# Side-chain replacements in a nanobody against a phage tail protein

The target is a phage tail protein from Candidatus Chloroploca: MAYRKLPNPFANVRYLVEVDGVPRGVFGSCSGLEVEHRHVEFYFGPDAIDLFDVYSPNHEERVILAEGIALDDMLPEWEHANAEGHVERHDGSIVAIDEFGRPCARWRFHGAWPEHLESGGAVGDRRRRIESVELICDDIRMN

The starting binder is a 113-residue nanobody (VHH): DVQLVESGGGLVQPGGSLRLSCAASESIKNVPAMAWYRQGPGEQRELVAVILLEVYSNYADSVKGRFTISRDNAKNMVYLLMSNLRPEDTAVYYCNRRDEGPWGQGTQVTVSS

Modelled complex:
Amino acid sequence: MAYRKLPNPFANVRYLVEVDGVPRGVFGSCSGLEVEHRHVEFYFGPDAIDLFDVYSPNHEERVILAEGIALDDMLPEWEHANAEGHVERHDGSIVAIDEFGRPCARWRFHGAWPEHLESGGAVGDRRRRIESVELICDDIRMN
Amino acid sequence: DVQLVESGGGLVQPGGSLRLSCAASESIKNVPAMAWYRQGPGEQRELVAVILLEVYSNYADSVKGRFTISRDNAKNMVYLLMSNLRPEDTAVYYCNRRDEGPWGQGTQVTVSS
Repeated sequence: MAYRKLPNPFANVRYLVEVDGVPRGVFGSCSGLEVEHRHVEFYFGPDAIDLFDVYSPNHEERVILAEGIALDDMLPEWEHANAEGHVERHDGSIVAIDEFGRPCARWRFHGAWPEHLESGGAVGDRRRRIESVELICDDIRMN
Repeated sequence: DVQLVESGGGLVQPGGSLRLSCAASESIKNVPAMAWYRQGPGEQRELVAVILLEVYSNYADSVKGRFTISRDNAKNMVYLLMSNLRPEDTAVYYCNRRDEGPWGQGTQVTVSS
């Protein structure tokens, strides 16, 4: 099967983040989900050695979600608790939804915690802008 | 499972306005996308508007600037505000979850020419 490069120029795609089965935020960009694609891209020479270290000692996968709106207080409260040393790991999913509302890709993540969250200004009464959130996951896979 | 009932259609003059309503029989707060579709005489059903949760919406080019989709998750309602109506907007309008069936009976909108 031939690999393909998939640049991420989907300006109209939105990323729905669910934690423990509940939608928590919608984001305009998401990076770090192309792990399988990077793996395929580096395995294409006749003598190629996979230079991506499959023995990474961290086993951490990073996802950066940006240009978002929080749907409730969970994401900010989760990051705040983690920053105070009360680490809670959660499972969830990221769903790419096109401009016509169709789910076009889904990733499941496990053992996630928010290493960084940058808040933005308020959007309406109860919604908050999230400039970015960086999730560290034990595992994230395309479904 | 979830039943969706459309209402608010009627006969209206060109340039007029209507507000369509869609009542859901169960909570829609965790349903990512809700949409309005329409089917004109002798035409296939087409997507008119979609709303992702209560945050992002998009529209068919033919209705941009004239139609507004909204949803009230607390009331389990989806709305379509139609303004500056034209004869080509005449159709049966349907509300649905994105790519979900079955379809309801819809609500007829007729714009007299």

On the target, the site combines strand residues Arg14, Leu16, Pro23, Val26, Ile69, Ile97 and Arg127 with loop residues Leu71, Glu99, Phe100, Gly101 and Arg102. Numbering is sequential along each chain and follows no antibody scheme.

All structures and binding outcomes here are computed, not measured. Each variant is made from the working design, the best so far, and compared with it. At first this is the starting nanobody, which cannot be placed reliably on the target.

## A33T

Carrying A33T in CDR1, the binder is predicted to bind better than the starting design. Threonine adds a hydroxyl and a methyl group, but it only grazes target Ile97 and Gly101, so the contacts do little to explain the gain. A33T joins the working design.

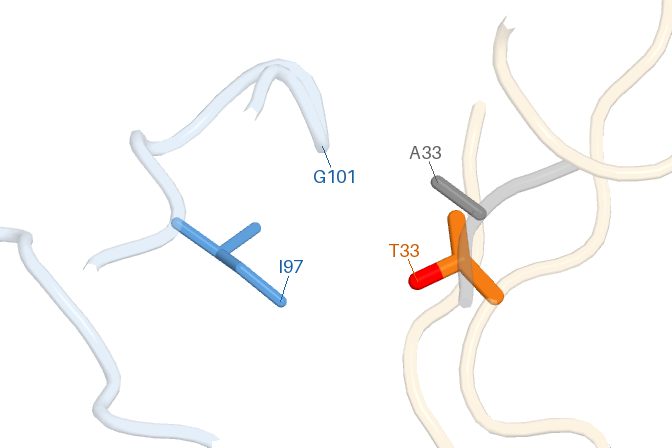
A33T beside target Ile97 and Gly101, with the old side chain in gray, the new one in orange and target residues in blue. Each close-up shows one of several predicted models, with close polar atoms joined by dashes; the text counts only contacts that most of the models share.

## T33G

The T33G variant loses much of its predicted affinity. The light touch on target Ile97 and Gly101 gives way to an uncertain placement of the whole binder. Glycine removes the side chain and may also loosen CDR1. Thr33 stays.

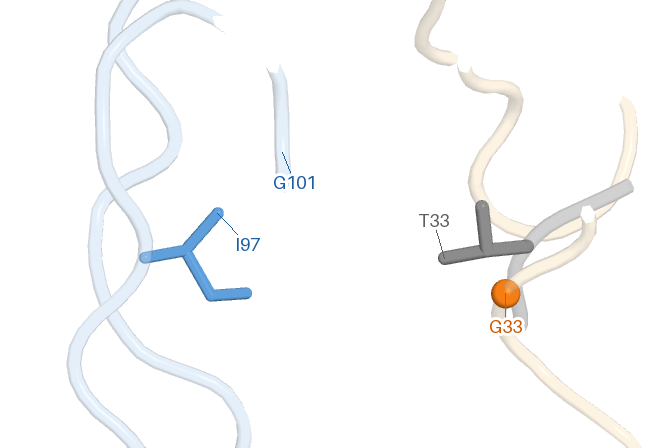
T33G with target Ile97 and Gly101.

## R98H

According to the structural model, R98H in CDR3 leaves binding about the same. Binder Arg98 hydrogen-bonds to the backbone of target Phe100 and rests against Gly101, but it also lies near the positive charge of target Arg102. Histidine merely brushes Gly101. Relief from repulsion may offset the lost contacts. The working design keeps Arg98.

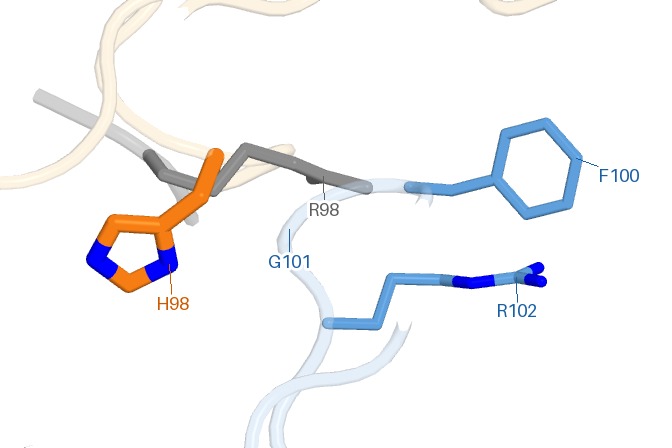
R98H with target Phe100, Gly101 and Arg102.

## K29D

The K29D variant shows reduced binding in the prediction. Lys29, in CDR1, makes a backbone hydrogen bond to target Arg127, whereas the aspartate variant has no dependable pose. An acid might seem a natural partner for arginine, and the contacts leave the loss unexplained. Lys29 is retained.

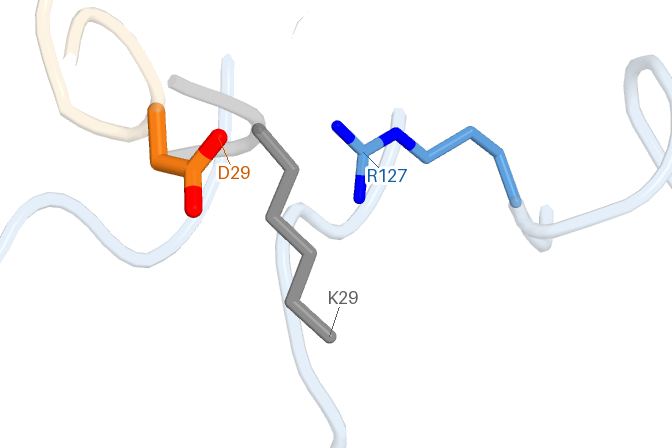
K29D with target Arg127.

## L52A

With L52A in CDR2, the binder is expected to bind far worse than the working design. Leu52 lies against target Arg14 and Val26, and with alanine the binder can no longer be placed with confidence. A lone methyl group is probably too short to supply that packing. Leu52 stays.

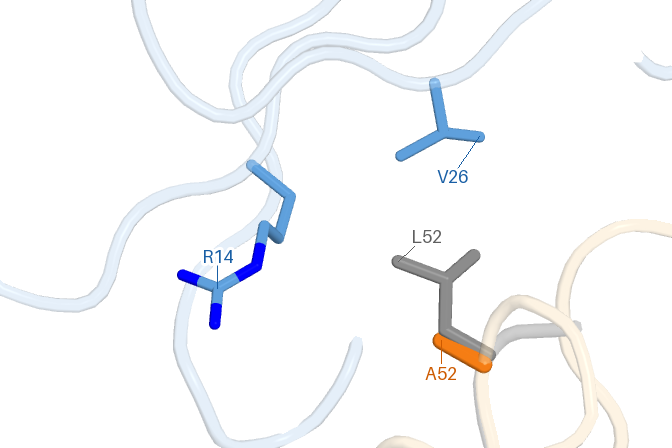
The L52A variant laid onto the earlier design's pose, with target Arg14 and Val26.

## E54D

The E54D variant gains a great deal of predicted affinity. Either acid at this CDR2 position forms a salt bridge with target Arg127, but with aspartate the neighboring binder Val55 also packs against target Val26 and Leu71. Being one methylene shorter, aspartate may draw the loop toward this hydrophobic surface while preserving the charge pair. E54D is carried forward alongside A33T.

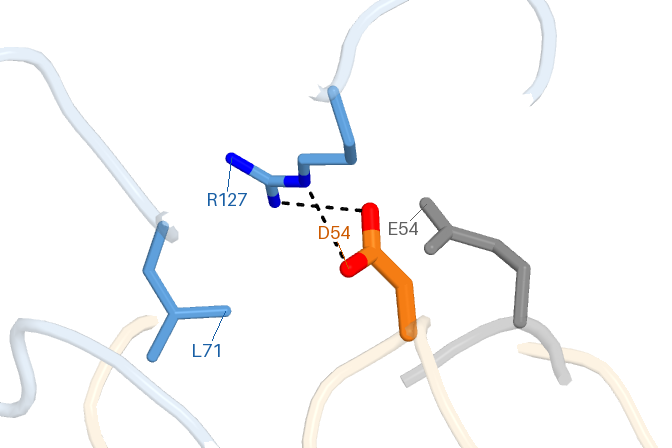
E54D with target Leu71 and Arg127.

## L52I

In the model, L52I sharply decreases binding. Leu52 now contacts target Arg14, Val26 and Ile97, while isoleucine only skims target Ile97, Asp98 and Gly101. The binder shifts, its Val55 loses the newly gained packing, and its Arg98 loses the hydrogen bond to target Phe100. The two side chains are isomers, so the likely problem is shape: isoleucine branches closer to the backbone. Leucine is kept.

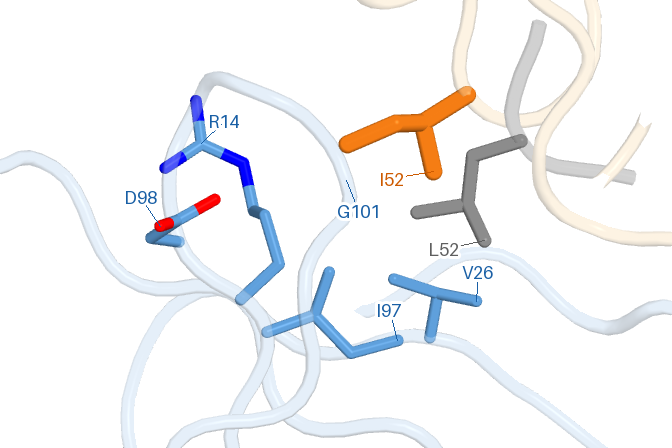
L52I with target Arg14, Val26, Ile97, Asp98 and Gly101.

## L53F

The L53F variant shows improved predicted binding. Leu53, in CDR2, packs only against target Leu71, whereas phenylalanine spans Leu16, Pro23, Val26 and Leu71. Its neighbors give up some contact: binder Leu52 leaves target Val26 and Ile97, and binder Val55 leaves target Leu71. Covering the hydrophobic patch with a broad ring apparently outweighs those losses. L53F enters the working design.

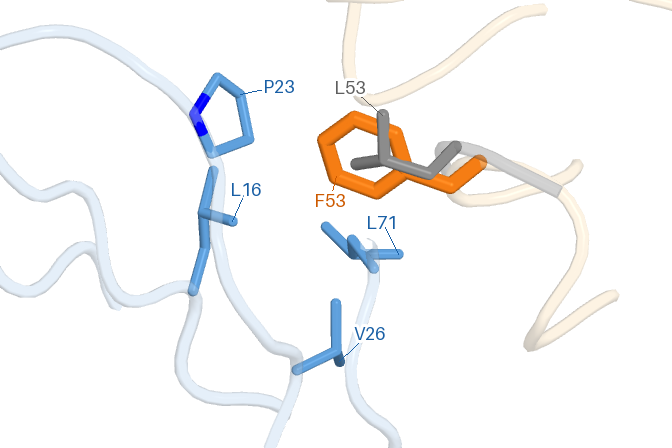
L53F with target Leu16, Pro23, Val26 and Leu71.

## Y59W

Carrying Y59W, the binder is predicted to bind much like the working design. Both rings at this CDR2 position make only marginal contact with target Phe100, so the larger one seems to have little to gain. Tyr59 remains.

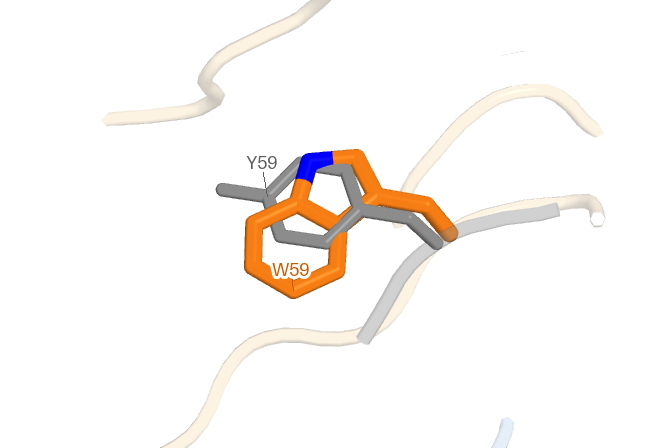
Y59W, with no target residue close enough to be drawn.

## T33Y

The T33Y variant suffers a large loss of computed affinity. In the current working design, Thr33 sits against target Gly101 and hydrogen-bonds to its backbone. Tyrosine contacts target Ile97 and Gly101 but lacks that bond. Binder Arg98 also loses its packing against Gly101, although binder Leu52 regains target Val26. The ring probably carries its hydroxyl too far out to substitute for threonine, which stays.

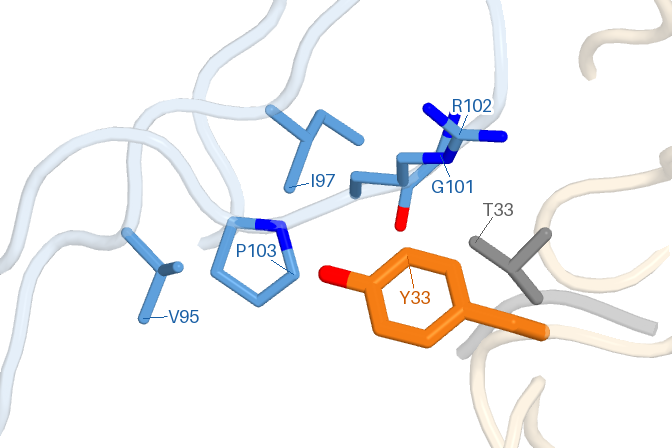
T33Y with target Val95, Ile97, Gly101, Arg102 and Pro103.

## D54G

According to the model, D54G decreases binding. The salt bridge to target Arg127 disappears, and glycine makes no consistent contact in its place. This suggests that the charge pair contributes, though added loop flexibility could also play a part. Asp54 is retained.

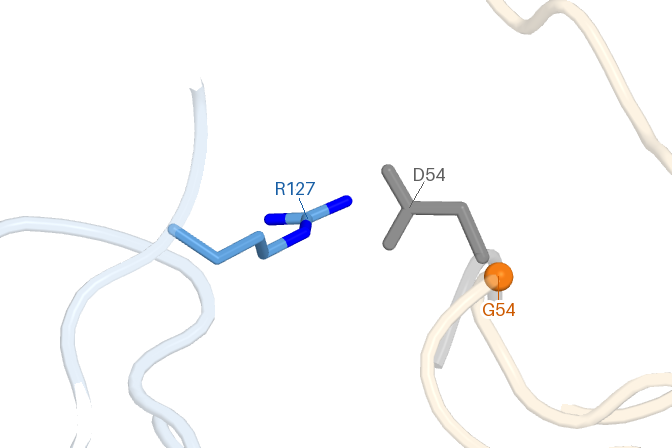
D54G with target Arg127.

## F53G

The F53G variant shows greatly reduced predicted binding. Of the ring's contacts with target Leu16, Pro23, Val26 and Leu71, only a faint touch on Leu71 survives, and binder Thr33 loses its hydrogen bond. Binder Leu52 and Val55 recover their earlier packing, which seems a poor substitute for the ring. Phe53 stays.

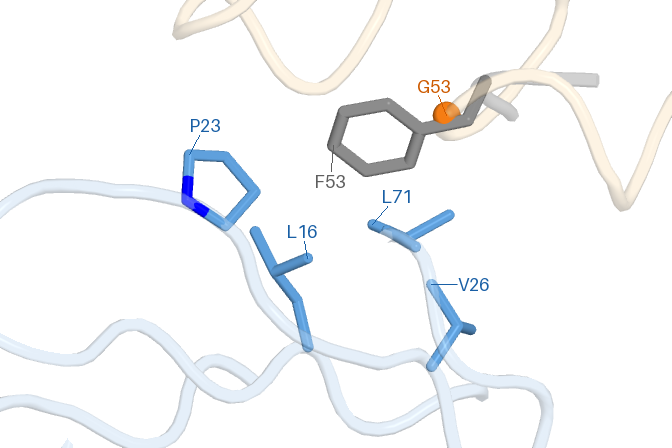
F53G with target Leu16, Pro23, Val26 and Leu71.

## T33S

With T33S, the binder is expected to bind about as well as the working design. Serine preserves both the packing against target Gly101 and the hydrogen bond to its backbone. Threonine's hydroxyl therefore appears to matter more than its methyl group. With no clear gain, Thr33 remains.

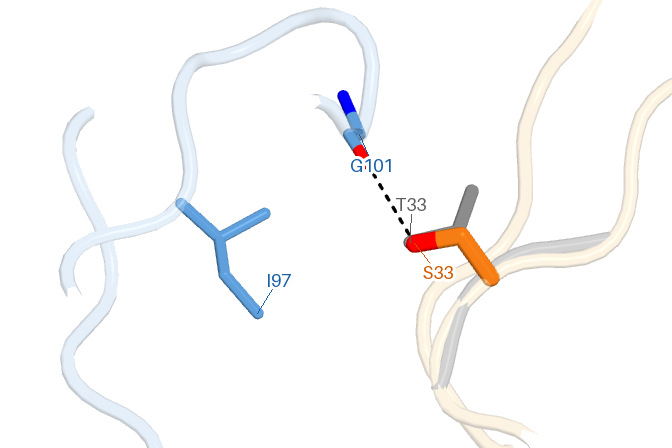
T33S with target Ile97 and Gly101.

## F53Y

The F53Y variant loses predicted affinity by a wide margin. Tyrosine still meets target Leu16, Pro23 and Leu71 but misses Val26. Binder Tyr56 loses contact with target Glu99, while binder Leu52 regains target Val26 and Ile97. The added hydroxyl may be costly on a nonpolar patch, where it would have to shed water without finding a bonding partner. Phenylalanine is kept.

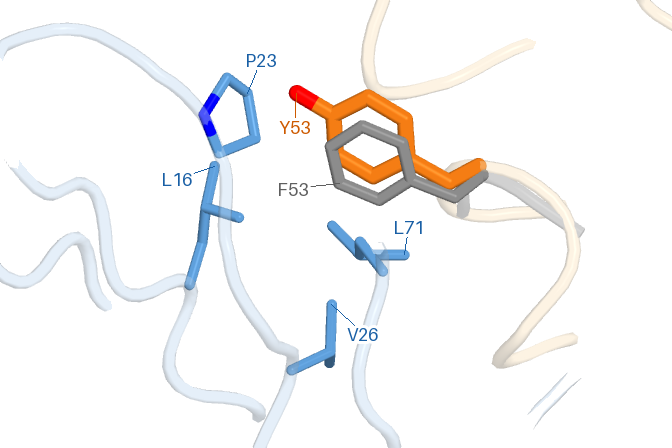
F53Y with target Leu16, Pro23, Val26 and Leu71.

## L52S

In the structural model, L52S strongly decreases binding. Leucine's packing against target Arg14 is exchanged for a glancing contact with Gly101, and binder Thr33 loses its hydrogen bond. Together with the alanine and isoleucine results, this suggests that both the bulk and the shape of leucine help seat the binder. Leu52 stays.

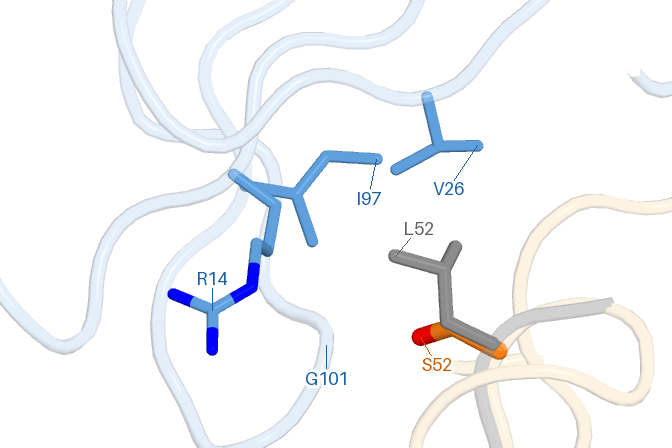
L52S with target Arg14, Val26, Ile97 and Gly101.

## T33I

The T33I variant shows weaker computed binding. Isoleucine branches like threonine and still lies against target Gly101, but it has no hydroxyl to bond with that backbone, which probably accounts for the decline. Binder Leu52 picks up target Val26 and Ile97, while binder Tyr56 parts from target Glu99. Threonine is retained.

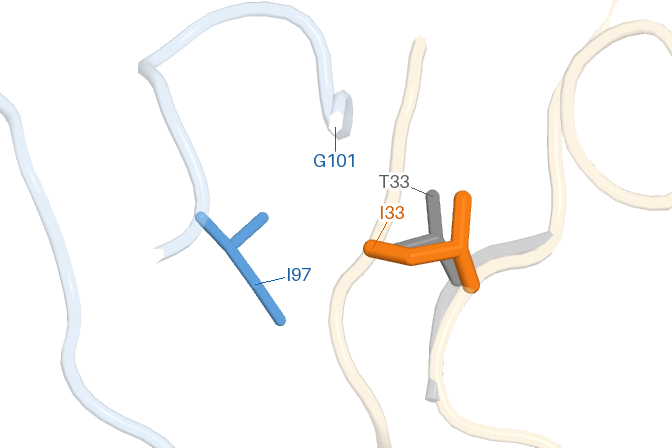
T33I with target Ile97 and Gly101.

## F53V

Carrying F53V, the binder is predicted to bind worse than the working design. Valine keeps target Val26 and Leu71 but seems too small to reach Leu16 and Pro23. Packing around binder Leu52, Val55 and Tyr56 rearranges, and binder Thr33 loses its hydrogen bond. Partial coverage of the patch may explain why the loss is milder than with glycine. Phe53 remains.

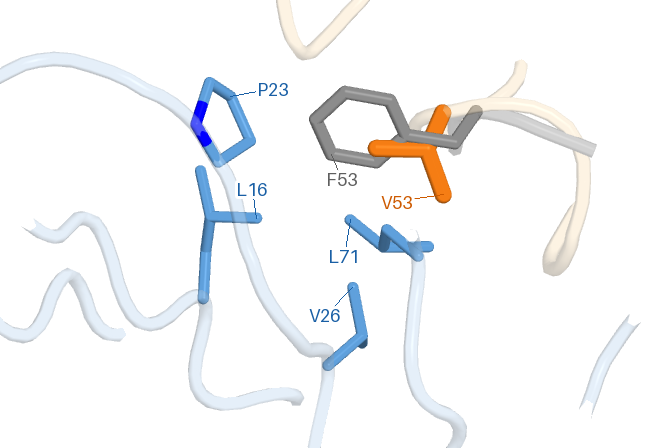
F53V with target Leu16, Pro23, Val26 and Leu71.

## T33H

The T33H variant gives up much of its modelled affinity. Histidine presses against target Ile97 and Gly101 without the backbone hydrogen bond, and the binder moves. Its Tyr56 trades target Glu99 for Val26, and its Arg98 stops packing against target Gly101 and Arg102. As with tyrosine, a ring appears too bulky here, and Thr33 stays.

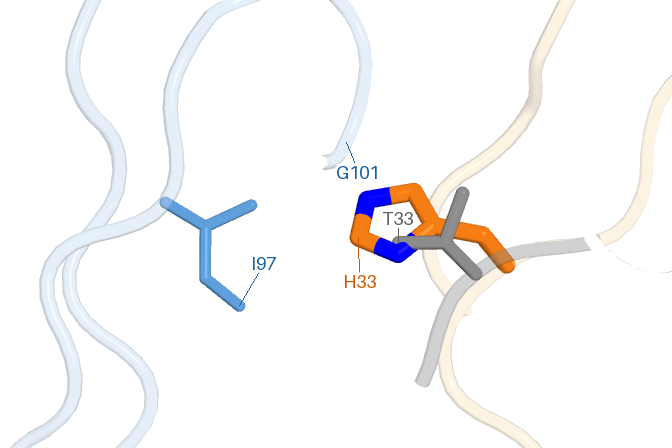
T33H with target Ile97 and Gly101.

## The final design: A33T/E54D/L53F

The best design overall carries A33T/E54D/L53F. It is predicted to bind far better than the starting nanobody, and its interface is modelled with confidence.

Its sequence is: DVQLVESGGGLVQPGGSLRLSCAASESIKNVPTMAWYRQGPGEQRELVAVILFDVYSNYADSVKGRFTISRDNAKNMVYLLMSNLRPEDTAVYYCNRRDEGPWGQGTQVTVSS

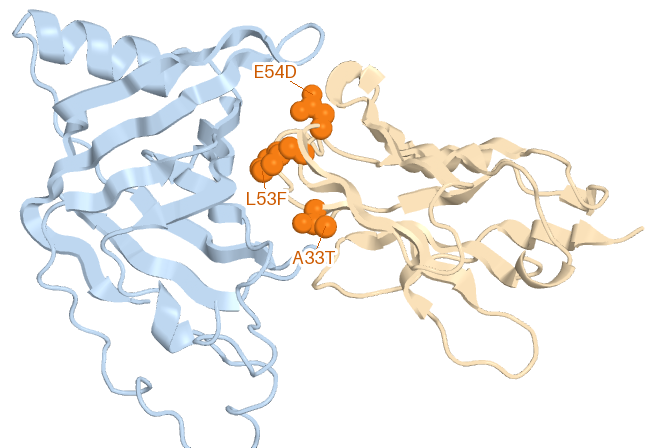
The whole final complex, with the target in pale blue, the binder in pale orange and the side chains that differ from the start as orange spheres.

## What this target wants from a binder

The predictions favor an interface built mainly on CDR2. Binder position 53 does best with phenylalanine, a large nonpolar ring covering target Leu16, Pro23, Val26 and Leu71. Position 52 prefers leucine against target Arg14, and position 54 prefers the short acid aspartate, paired with target Arg127. In CDR1, position 33 calls for a small hydroxyl-bearing residue, threonine or serine, that can bond to the backbone of target Gly101.

Several untested binder residues complete the modelled interface. Asn30, Pro32 and Val55 border the hydrophobic patch, while Leu47, Val50, Tyr56 and Asn58 gather around target Glu99 and Phe100. Binder position 98 tolerates histidine and position 59 tolerates tryptophan, with no clear benefit from either.

In the binder, the predictions argue against glycine at 33, 53 or 54, rings or isoleucine at 33, and aspartate at 29. They also disfavor shrinking Leu52 or Phe53. Even the conservative-looking L52I and F53Y bring large predicted losses, so these two positions appear to need a close match in shape and polarity.